Client: How does an antibody cover a site where aromatic rings, prolines and a methionine lie among charges of both signs? My target is a PPOX class F420-dependent oxidoreductase.

The target sequence: MASIPESFHDLFERETYAHFATVMPDGTPQVTPVWVDYDVEADRVLVNTARGRRKEQNASRDPKVGLSMVDPDDPYRFVSVRGEVDELTEEGAVEHINELARRYMDAEEYPGLDEEEGARVQIRIRPDDVAAGGAD

The starting Fv: VH: QLQLQESGPGLVKPSETLTLTCTVSGGSISDPTDFWVWIRQPPGKGLEWIGHIQYNGATDYNPSLKSRVTVSVDTSKNQFSLKLNSVAATDTALYYCARSHSRGLGLAPAIWGQGTLVTVSS VL: QSALTQPASVSGSPGQSITISCTGTSSDDLLEEGASWYQQHPGKAPELMIYKIIKRPSGVSDRFSGSKSGNTASLTISGLQAEDEADYYCSSLAGLYTRVFGGGTKLTVL

Co-folded model of the target and the binder:
Amino acid sequence: MASIPESFHDLFERETYAHFATVMPDGTPQVTPVWVDYDVEADRVLVNTARGRRKEQNASRDPKVGLSMVDPDDPYRFVSVRGEVDELTEEGAVEHINELARRYMDAEEYPGLDEEEGARVQIRIRPDDVAAGGAD
Amino acid sequence: QLQLQESGPGLVKPSETLTLTCTVSGGSISDPTDFWVWIRQPPGKGLEWIGHIQYNGATDYNPSLKSRVTVSVDTSKNQFSLKLNSVAATDTALYYCARSHSRGLGLAPAIWGQGTLVTVSS
Amino acid sequence: QSALTQPASVSGSPGQSITISCTGTSSDDLLEEGASWYQQHPGKAPELMIYKIIKRPSGVSDRFSGSKSGNTASLTISGLQAEDEADYYCSSLAGLYTRVFGGGTKLTVL
Repeated sequence: MASIPESFHDLFERETYAHFATVMPDGTPQVTPVWVDYDVEADRVLVNTARGRRKEQNASRDPKVGLSMVDPDDPYRFVSVRGEVDELTEEGAVEHINELARRYMDAEEYPGLDEEEGARVQIRIRPDDVAAGGAD
Repeated sequence: QLQLQESGPGLVKPSETLTLTCTVSGGSISDPTDFWVWIRQPPGKGLEWIGHIQYNGATDYNPSLKSRVTVSVDTSKNQFSLKLNSVAATDTALYYCARSHSRGLGLAPAIWGQGTLVTVSS
Repeated sequence: QSALTQPASVSGSPGQSITISCTGTSSDDLLEEGASWYQQHPGKAPELMIYKIIKRPSGVSDRFSGSKSGNTASLTISGLQAEDEADYYCSSLAGLYTRVFGGGTKLTVL
């Protein structure tokens, strides 16, 4: 069990892109860039996606995941997480993508949600190992 | 005000190396939040992203061109450069340099040079 | 490979609204952060008109708007004017910080 060091929580409050690794059916990794969030009270890293996407199918089948992110203002400052998905939920997922749209897009709501094919889902990741570097 | 200007030869022979330089003025190439971009456009055709470089030399390239492309940066001259090896007629294009930013604008190249035409011909 | 598909051409009359579509080939690409749109007049560099699906850079007319429905981003031009005649490109991030452009759409104002 590990947590994100408090001195790196700011990376989850800004427009930081993360690279999210999931396991394909053949055991190889898929890595995609994602928006990222952190539930400090629950100690969970959050990713929002939709049902039917490859990362959602992978994480639903195999909970082993990895995530890496770099400070957009300092490429030597980073957080790296190895963990497991312990919840994939539609509850609160629309509110969550709207919160992320406010952060990443400066928009009140994520555009076009009503017309998406798959329901929004929040992937909740328990951090098992955390590496962070370049901190002040 | 930030401005970008491409320079280099307008004519290059087949199988030779094309070298272009982009000079940045009104701003610094050393900002770690910026990406310095090369894009090309064959006559009458669409835009093709070639690659980009950051102040510290980190690069990403279009996979279809990666084997022939090198982008470099010279922070002391406030310049970045494109080398494209083994050129052919299909490399004839208008070449643009541009800047994108790691924050805001979705990394979209927003400030462009005027472009320079490079013809590959014997 | 191009991941973004645009119609080759669209046309409209002055004062009308037109829409240009941009469809991705994968639901896993970076369409969350959104497509951007460029306008290019003959002999000139492309100009950024829309980024992050809906946002306009400073100085871009509010006649230009962006939207998204599923895997399709759209650029809408209202109150069409003669100077809107140009080529339009959508663009998105692909993979690990690489970028792709759509094939482009020629807008003709009749």

Consultant: It has to bury nonpolar surface without stranding charges. Every structure and effect here is predicted, and none is measured. H: and L: mark the binder's heavy and light chains, each numbered sequentially; unprefixed residues are the target's. Each mutant is compared with the reference, the best design so far.

Client: What happens with L:isoleucine 54 to tryptophan?

Consultant: L:Ile54, in CDR-L2, rests against target Met105. The substitution is predicted to diminish binding, so the starting design remains the reference. No reliable pose emerges; perhaps the indole is too bulky here.

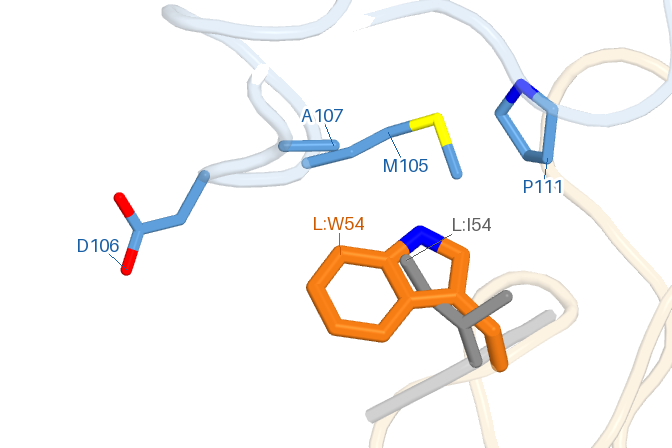
L:isoleucine 54 to tryptophan, with the old side chain gray, the new one orange, and target Met105, Asp106, Ala107 and Pro111 blue. Throughout, dashed lines are the polar contacts of just the one model drawn; a bond that most other predictions lack is treated as absent in the text.

Client: And L:glutamate 33 to isoleucine?

Consultant: In CDR-L1, L:Glu33 hydrogen-bonds to Tyr17 and lies against both Tyr17 and Trp35. Predicted affinity rises, and this mutant becomes the reference. Isoleucine gives up the hydrogen bond, keeps both rings and adds target Pro33. Elsewhere, H:Gln54 bonds to the Pro72 backbone and joins H:Ala58 against Pro75, while L:Tyr97 leaves His19. This largely nonpolar patch probably prefers an uncharged partner, since burying a carboxylate is costly.

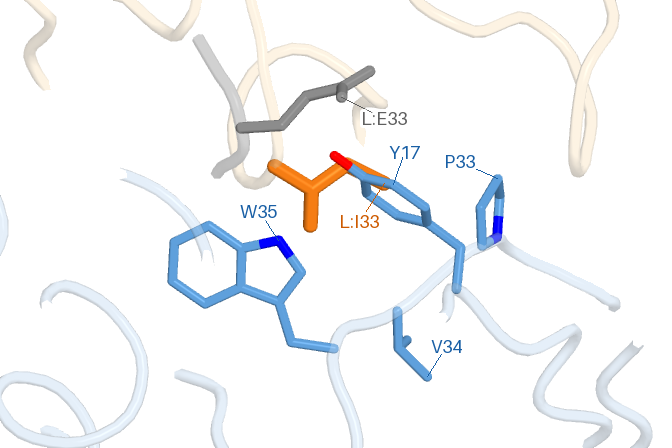
L:glutamate 33 to isoleucine, with target Tyr17, Pro33, Val34 and Trp35.

Client: What about L:leucine 30 to alanine?

Consultant: L:Leu30, in the same loop, sits against target Pro33. Shortening it is predicted to be neutral, and the reference stands. Alanine makes no lasting contact; H:Thr33 gains packing with Asp73, and H:Gln54 loses its bond to Pro72. The leucine contact seems dispensable.

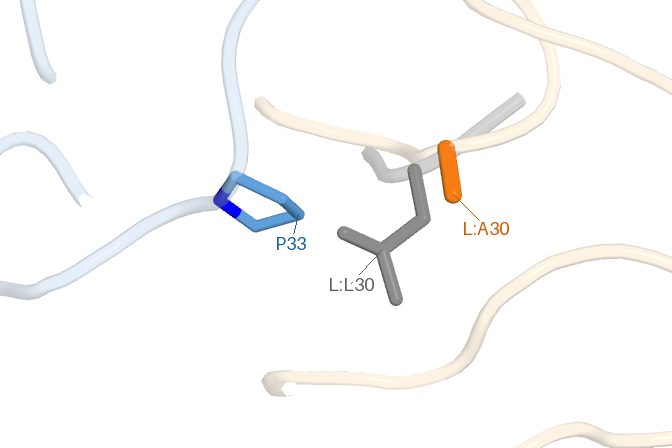
L:leucine 30 to alanine, beside target Pro33.

Client: How does L:isoleucine 33 to histidine fare?

Consultant: L:Ile33 covers Tyr17, Pro33 and Trp35. The mutant ranks about the same, so isoleucine stays. Histidine meets Tyr17, Val34 and Trp35, while L:Leu30 loses Pro33, L:Ile54 loses Met105, and L:Lys68 loses its salt bridge to Glu116. A mostly uncharged ring apparently serves this patch about as well as a branched hydrocarbon.

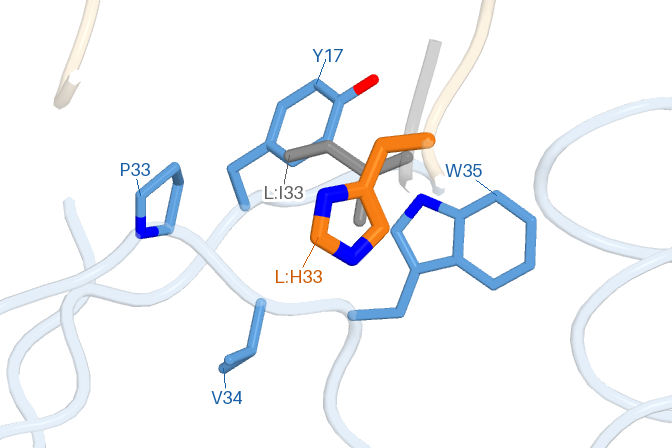
L:isoleucine 33 to histidine, with target Tyr17, Pro33, Val34 and Trp35.

Client: What of H:proline 32 to tryptophan together with L:leucine 96 to isoleucine?

Consultant: H:Pro32, in CDR-H1, only grazes Pro72 and Asp73, whereas L:Leu96, in CDR-L3, nestles among Tyr17, Ala18, His19 and Val70. The pair is predicted to be strongly deleterious and is dropped. The binder cannot be placed with confidence. Tryptophan might distort its loop, or isoleucine's branching near the backbone might spoil a close fit, but their effects cannot be separated.

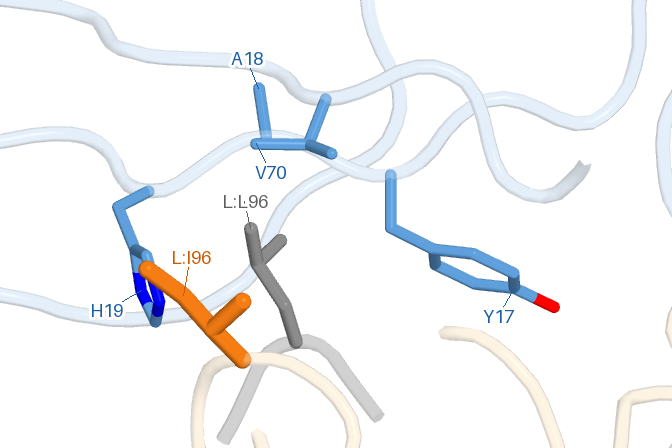
L:leucine 96 to isoleucine, laid onto the earlier design's pose, with target Tyr17, Ala18, His19 and Val70.

Client: And H:phenylalanine 35 to tyrosine with L:isoleucine 33 to histidine?

Consultant: H:Phe35, in CDR-H1, brushes Pro72, and L:Ile33 lies on Tyr17, Pro33 and Trp35. Predicted affinity is essentially unchanged, and neither substitution is kept. The tyrosine hydrogen-bonds to the Pro72 backbone, and histidine contacts Val34 and Trp35. H:Ser102 loses its packing with Pro72, L:Leu30 leaves Pro33, and L:Glu32 is no longer near the like-charged Glu116. Gains and losses may simply cancel.

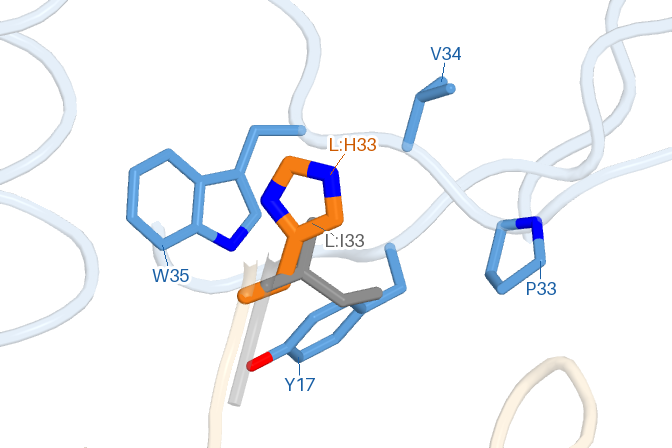
L:isoleucine 33 to histidine in the double mutant, with target Tyr17, Pro33, Val34 and Trp35.

Client: What does L:glutamate 32 to tyrosine do?

Consultant: L:Glu32, in CDR-L1, forms salt bridges with Arg53 and Arg120 and hydrogen-bonds to Tyr110 through both backbone and side chain, although it sits near Glu116. This mutant ranks far worse, so glutamate stays. There is no trustworthy pose, but a large neutral ring would presumably leave both arginines without their countercharge.

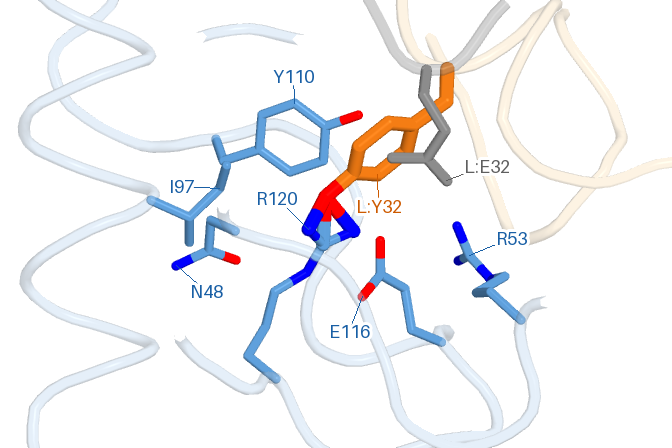
L:glutamate 32 to tyrosine, with target Asn48, Arg53, Ile97, Tyr110, Glu116 and Arg120.

Client: How about L:lysine 52 to proline?

Consultant: L:Lys52, in CDR-L2, pairs with Glu15 and leans on Met105. Predicted affinity falls sharply, and the reference is retained. The mutant's placement is uncertain. Proline removes the positive charge and constrains the backbone, and either change could be responsible.

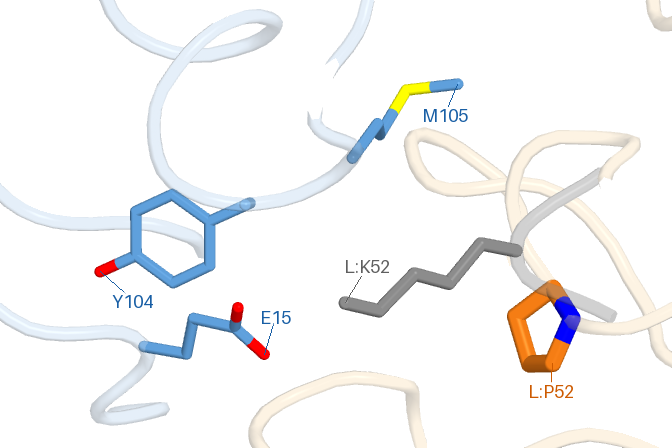
L:lysine 52 to proline, laid onto the earlier design's pose, with target Glu15, Tyr104 and Met105.

Client: And H:arginine 103 to lysine?

Consultant: H:Arg103, in CDR-H3, makes a salt bridge with Asp73 while lying near the positive Arg14. The exchange is predicted to be neutral and is not carried forward. Lysine keeps the bridge without that close approach to Arg14, though H:Ser102 loses packing with Pro72 and L:Leu30 with Pro33. Either cation seems able to satisfy Asp73.

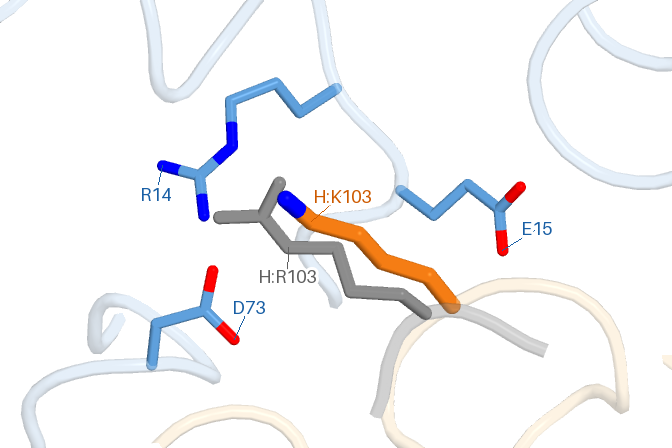
H:arginine 103 to lysine, with target Arg14, Glu15 and Asp73.

Client: What does L:isoleucine 54 to tryptophan do in the current reference?

Consultant: Here L:Ile54 touches both Met105 and Pro111. Tryptophan is predicted to diminish binding greatly, and isoleucine remains. Again no dependable pose results. Losses in both backgrounds suggest that this nonpolar spot suits a compact side chain better than a broad ring.

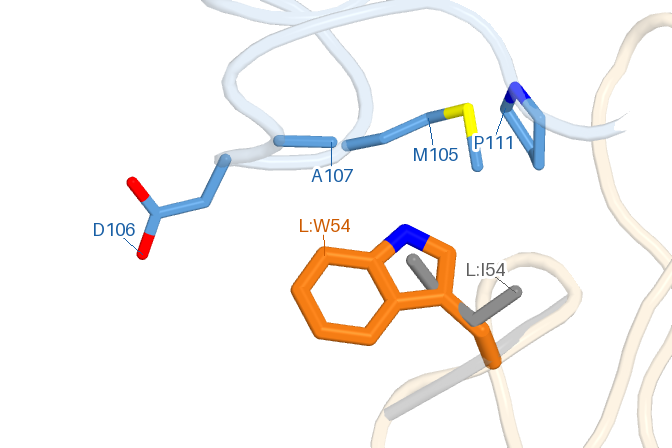
L:isoleucine 54 to tryptophan, with target Met105, Asp106, Ala107 and Pro111.

Client: What about L:alanine 94 to proline?

Consultant: L:Ala94, in CDR-L3, has no persistent contact with the target. The substitution is predicted to be beneficial and joins the reference. Proline just skims target Pro33. H:Asn56 gains a hydrogen bond to Tyr76, while H:Gln54 loses its bond to Pro72 and, along with H:Ala58, leaves Pro75. Proline may steady the loop in a useful shape, though the contacts do not establish that.

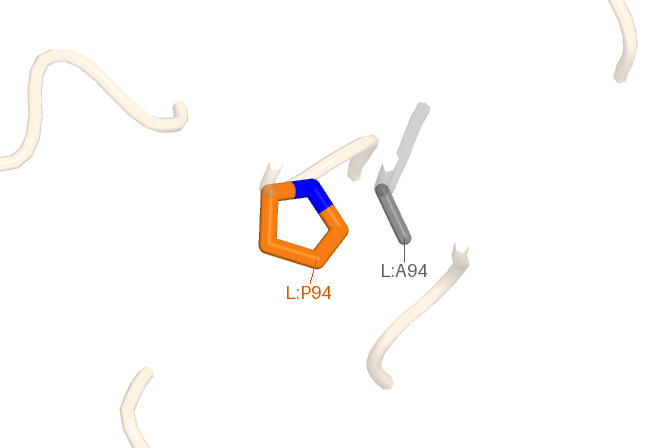
L:alanine 94 to proline, with no target residue near enough to draw.

Client: And H:serine 100 to leucine?

Consultant: H:Ser100, in CDR-H3, also lacks a stable target partner. The mutant ranks better and becomes the reference. Leucine finds no steady partner either, but L:Leu93 now meets target Pro33, and the bond from H:Asn56 to Tyr76 disappears. Altered packing within the antibody is a possible reason; direct contacts offer none.

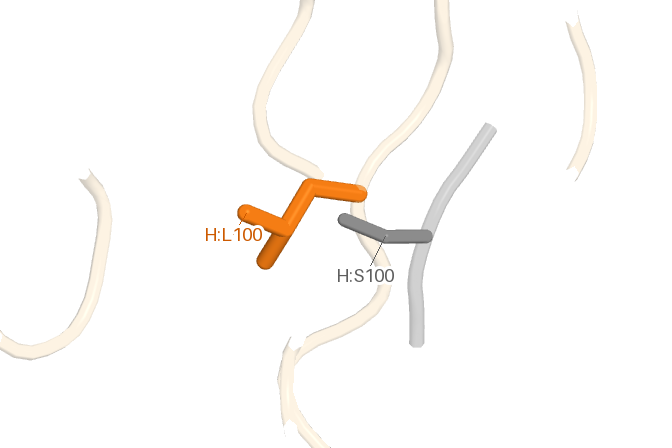
H:serine 100 to leucine, with no target residue within drawing range.

Client: How does L:glutamate 32 to tyrosine fare alongside L:glycine 95 to glutamate?

Consultant: L:Glu32 still bridges Arg53 and Arg120, with its backbone bonded to Tyr110, and L:Gly95, in CDR-L3, lightly touches Pro33. Predicted affinity falls steeply, and both substitutions are discarded. No convincing pose is found. The tyrosine alone is strongly deleterious in the earlier prediction, so it may suffice here; the effect of L:Glu95 remains unknown.

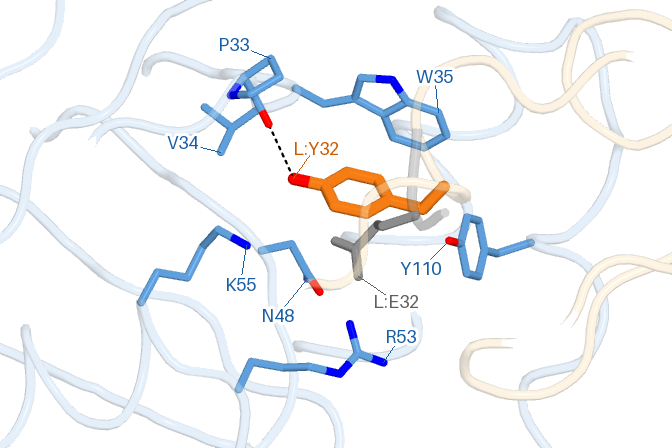
L:glutamate 32 to tyrosine, with target Pro33, Val34, Trp35, Asn48, Arg53, Lys55 and Tyr110.

Client: What happens with L:aspartate 29 to serine?

Consultant: L:Asp29, in CDR-L1, lies against Arg53 and forms a salt bridge with it. The mutant ranks worse, so aspartate stays. Serine instead hydrogen-bonds to target Lys55, and that neutral bond probably cannot replace an ion pair in such a basic neighborhood.

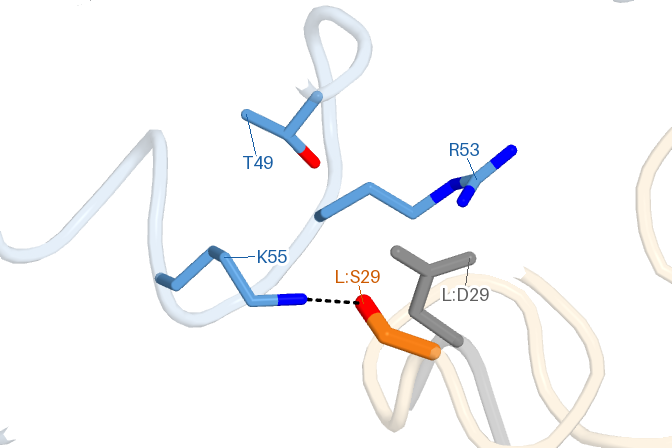
L:aspartate 29 to serine, with target Thr49, Arg53 and Lys55.

Client: And H:histidine 101 to asparagine with L:glycine 95 to alanine?

Consultant: H:His101, in CDR-H3, makes no sustained target contact, and L:Gly95 grazes Pro33. Together the substitutions are predicted to boost binding, and both enter the reference. Asparagine still has no steady partner, while alanine brushes His19 and Pro33. H:Asn56 regains its bond to Tyr76, and H:Arg103 loses packing with Asp73 but keeps the salt bridge. Alanine might stiffen its loop, but these small shifts explain little, and neither substitution can take the credit alone.

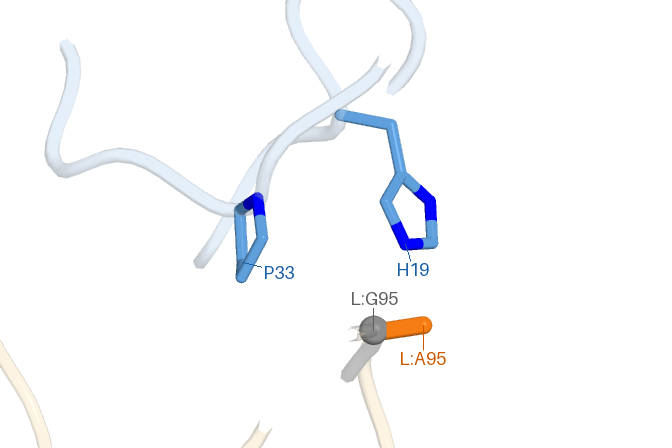
L:glycine 95 to alanine, with target His19 and Pro33.

Client: Which design ranks best overall?

Consultant: This latest reference, which ranks far better than the start and has a confidently predicted interface. It carries L:Ile33, L:Pro94, L:Ala95, H:Leu100 and H:Asn101.

Its sequence: VH: QLQLQESGPGLVKPSETLTLTCTVSGGSISDPTDFWVWIRQPPGKGLEWIGHIQYNGATDYNPSLKSRVTVSVDTSKNQFSLKLNSVAATDTALYYCARLNSRGLGLAPAIWGQGTLVTVSS VL: QSALTQPASVSGSPGQSITISCTGTSSDDLLEIGASWYQQHPGKAPELMIYKIIKRPSGVSDRFSGSKSGNTASLTISGLQAEDEADYYCSSLPALYTRVFGGGTKLTVL

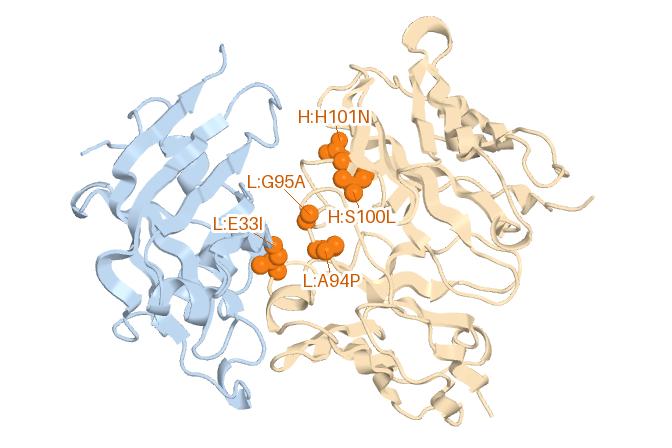
The whole final complex, with the target pale blue, the binder pale orange and side chains that differ from the start as orange spheres.

Client: So what does this target want from a binder?

Consultant: The predictions favor matched charges around uncharged packing, mostly supplied by the light chain. Acidic L:Asp29 and L:Glu32 face the basic cluster of Arg53, Lys55 and Arg120. L:Lys52 pairs with Glu15, and H:Arg103 with Asp73, where lysine does about as well. The patch around Tyr17 and Trp35 favors L:Ile33, or histidine, over glutamate, and Met105 and Pro111 suit the compact L:Ile54.

L:Leu96 against Tyr17, His19 and Pro33, and H:Ser102 against Pro72, extend the modelled interface, though neither is varied alone. Positions with little direct contact also count: the predictions favor L:Pro94, H:Leu100, and H:Asn101 paired with L:Ala95. They argue against replacing L:Asp29 with serine, L:Glu32 with tyrosine, L:Lys52 with proline or L:Ile54 with tryptophan, and against combining H:Trp32 with L:Ile96.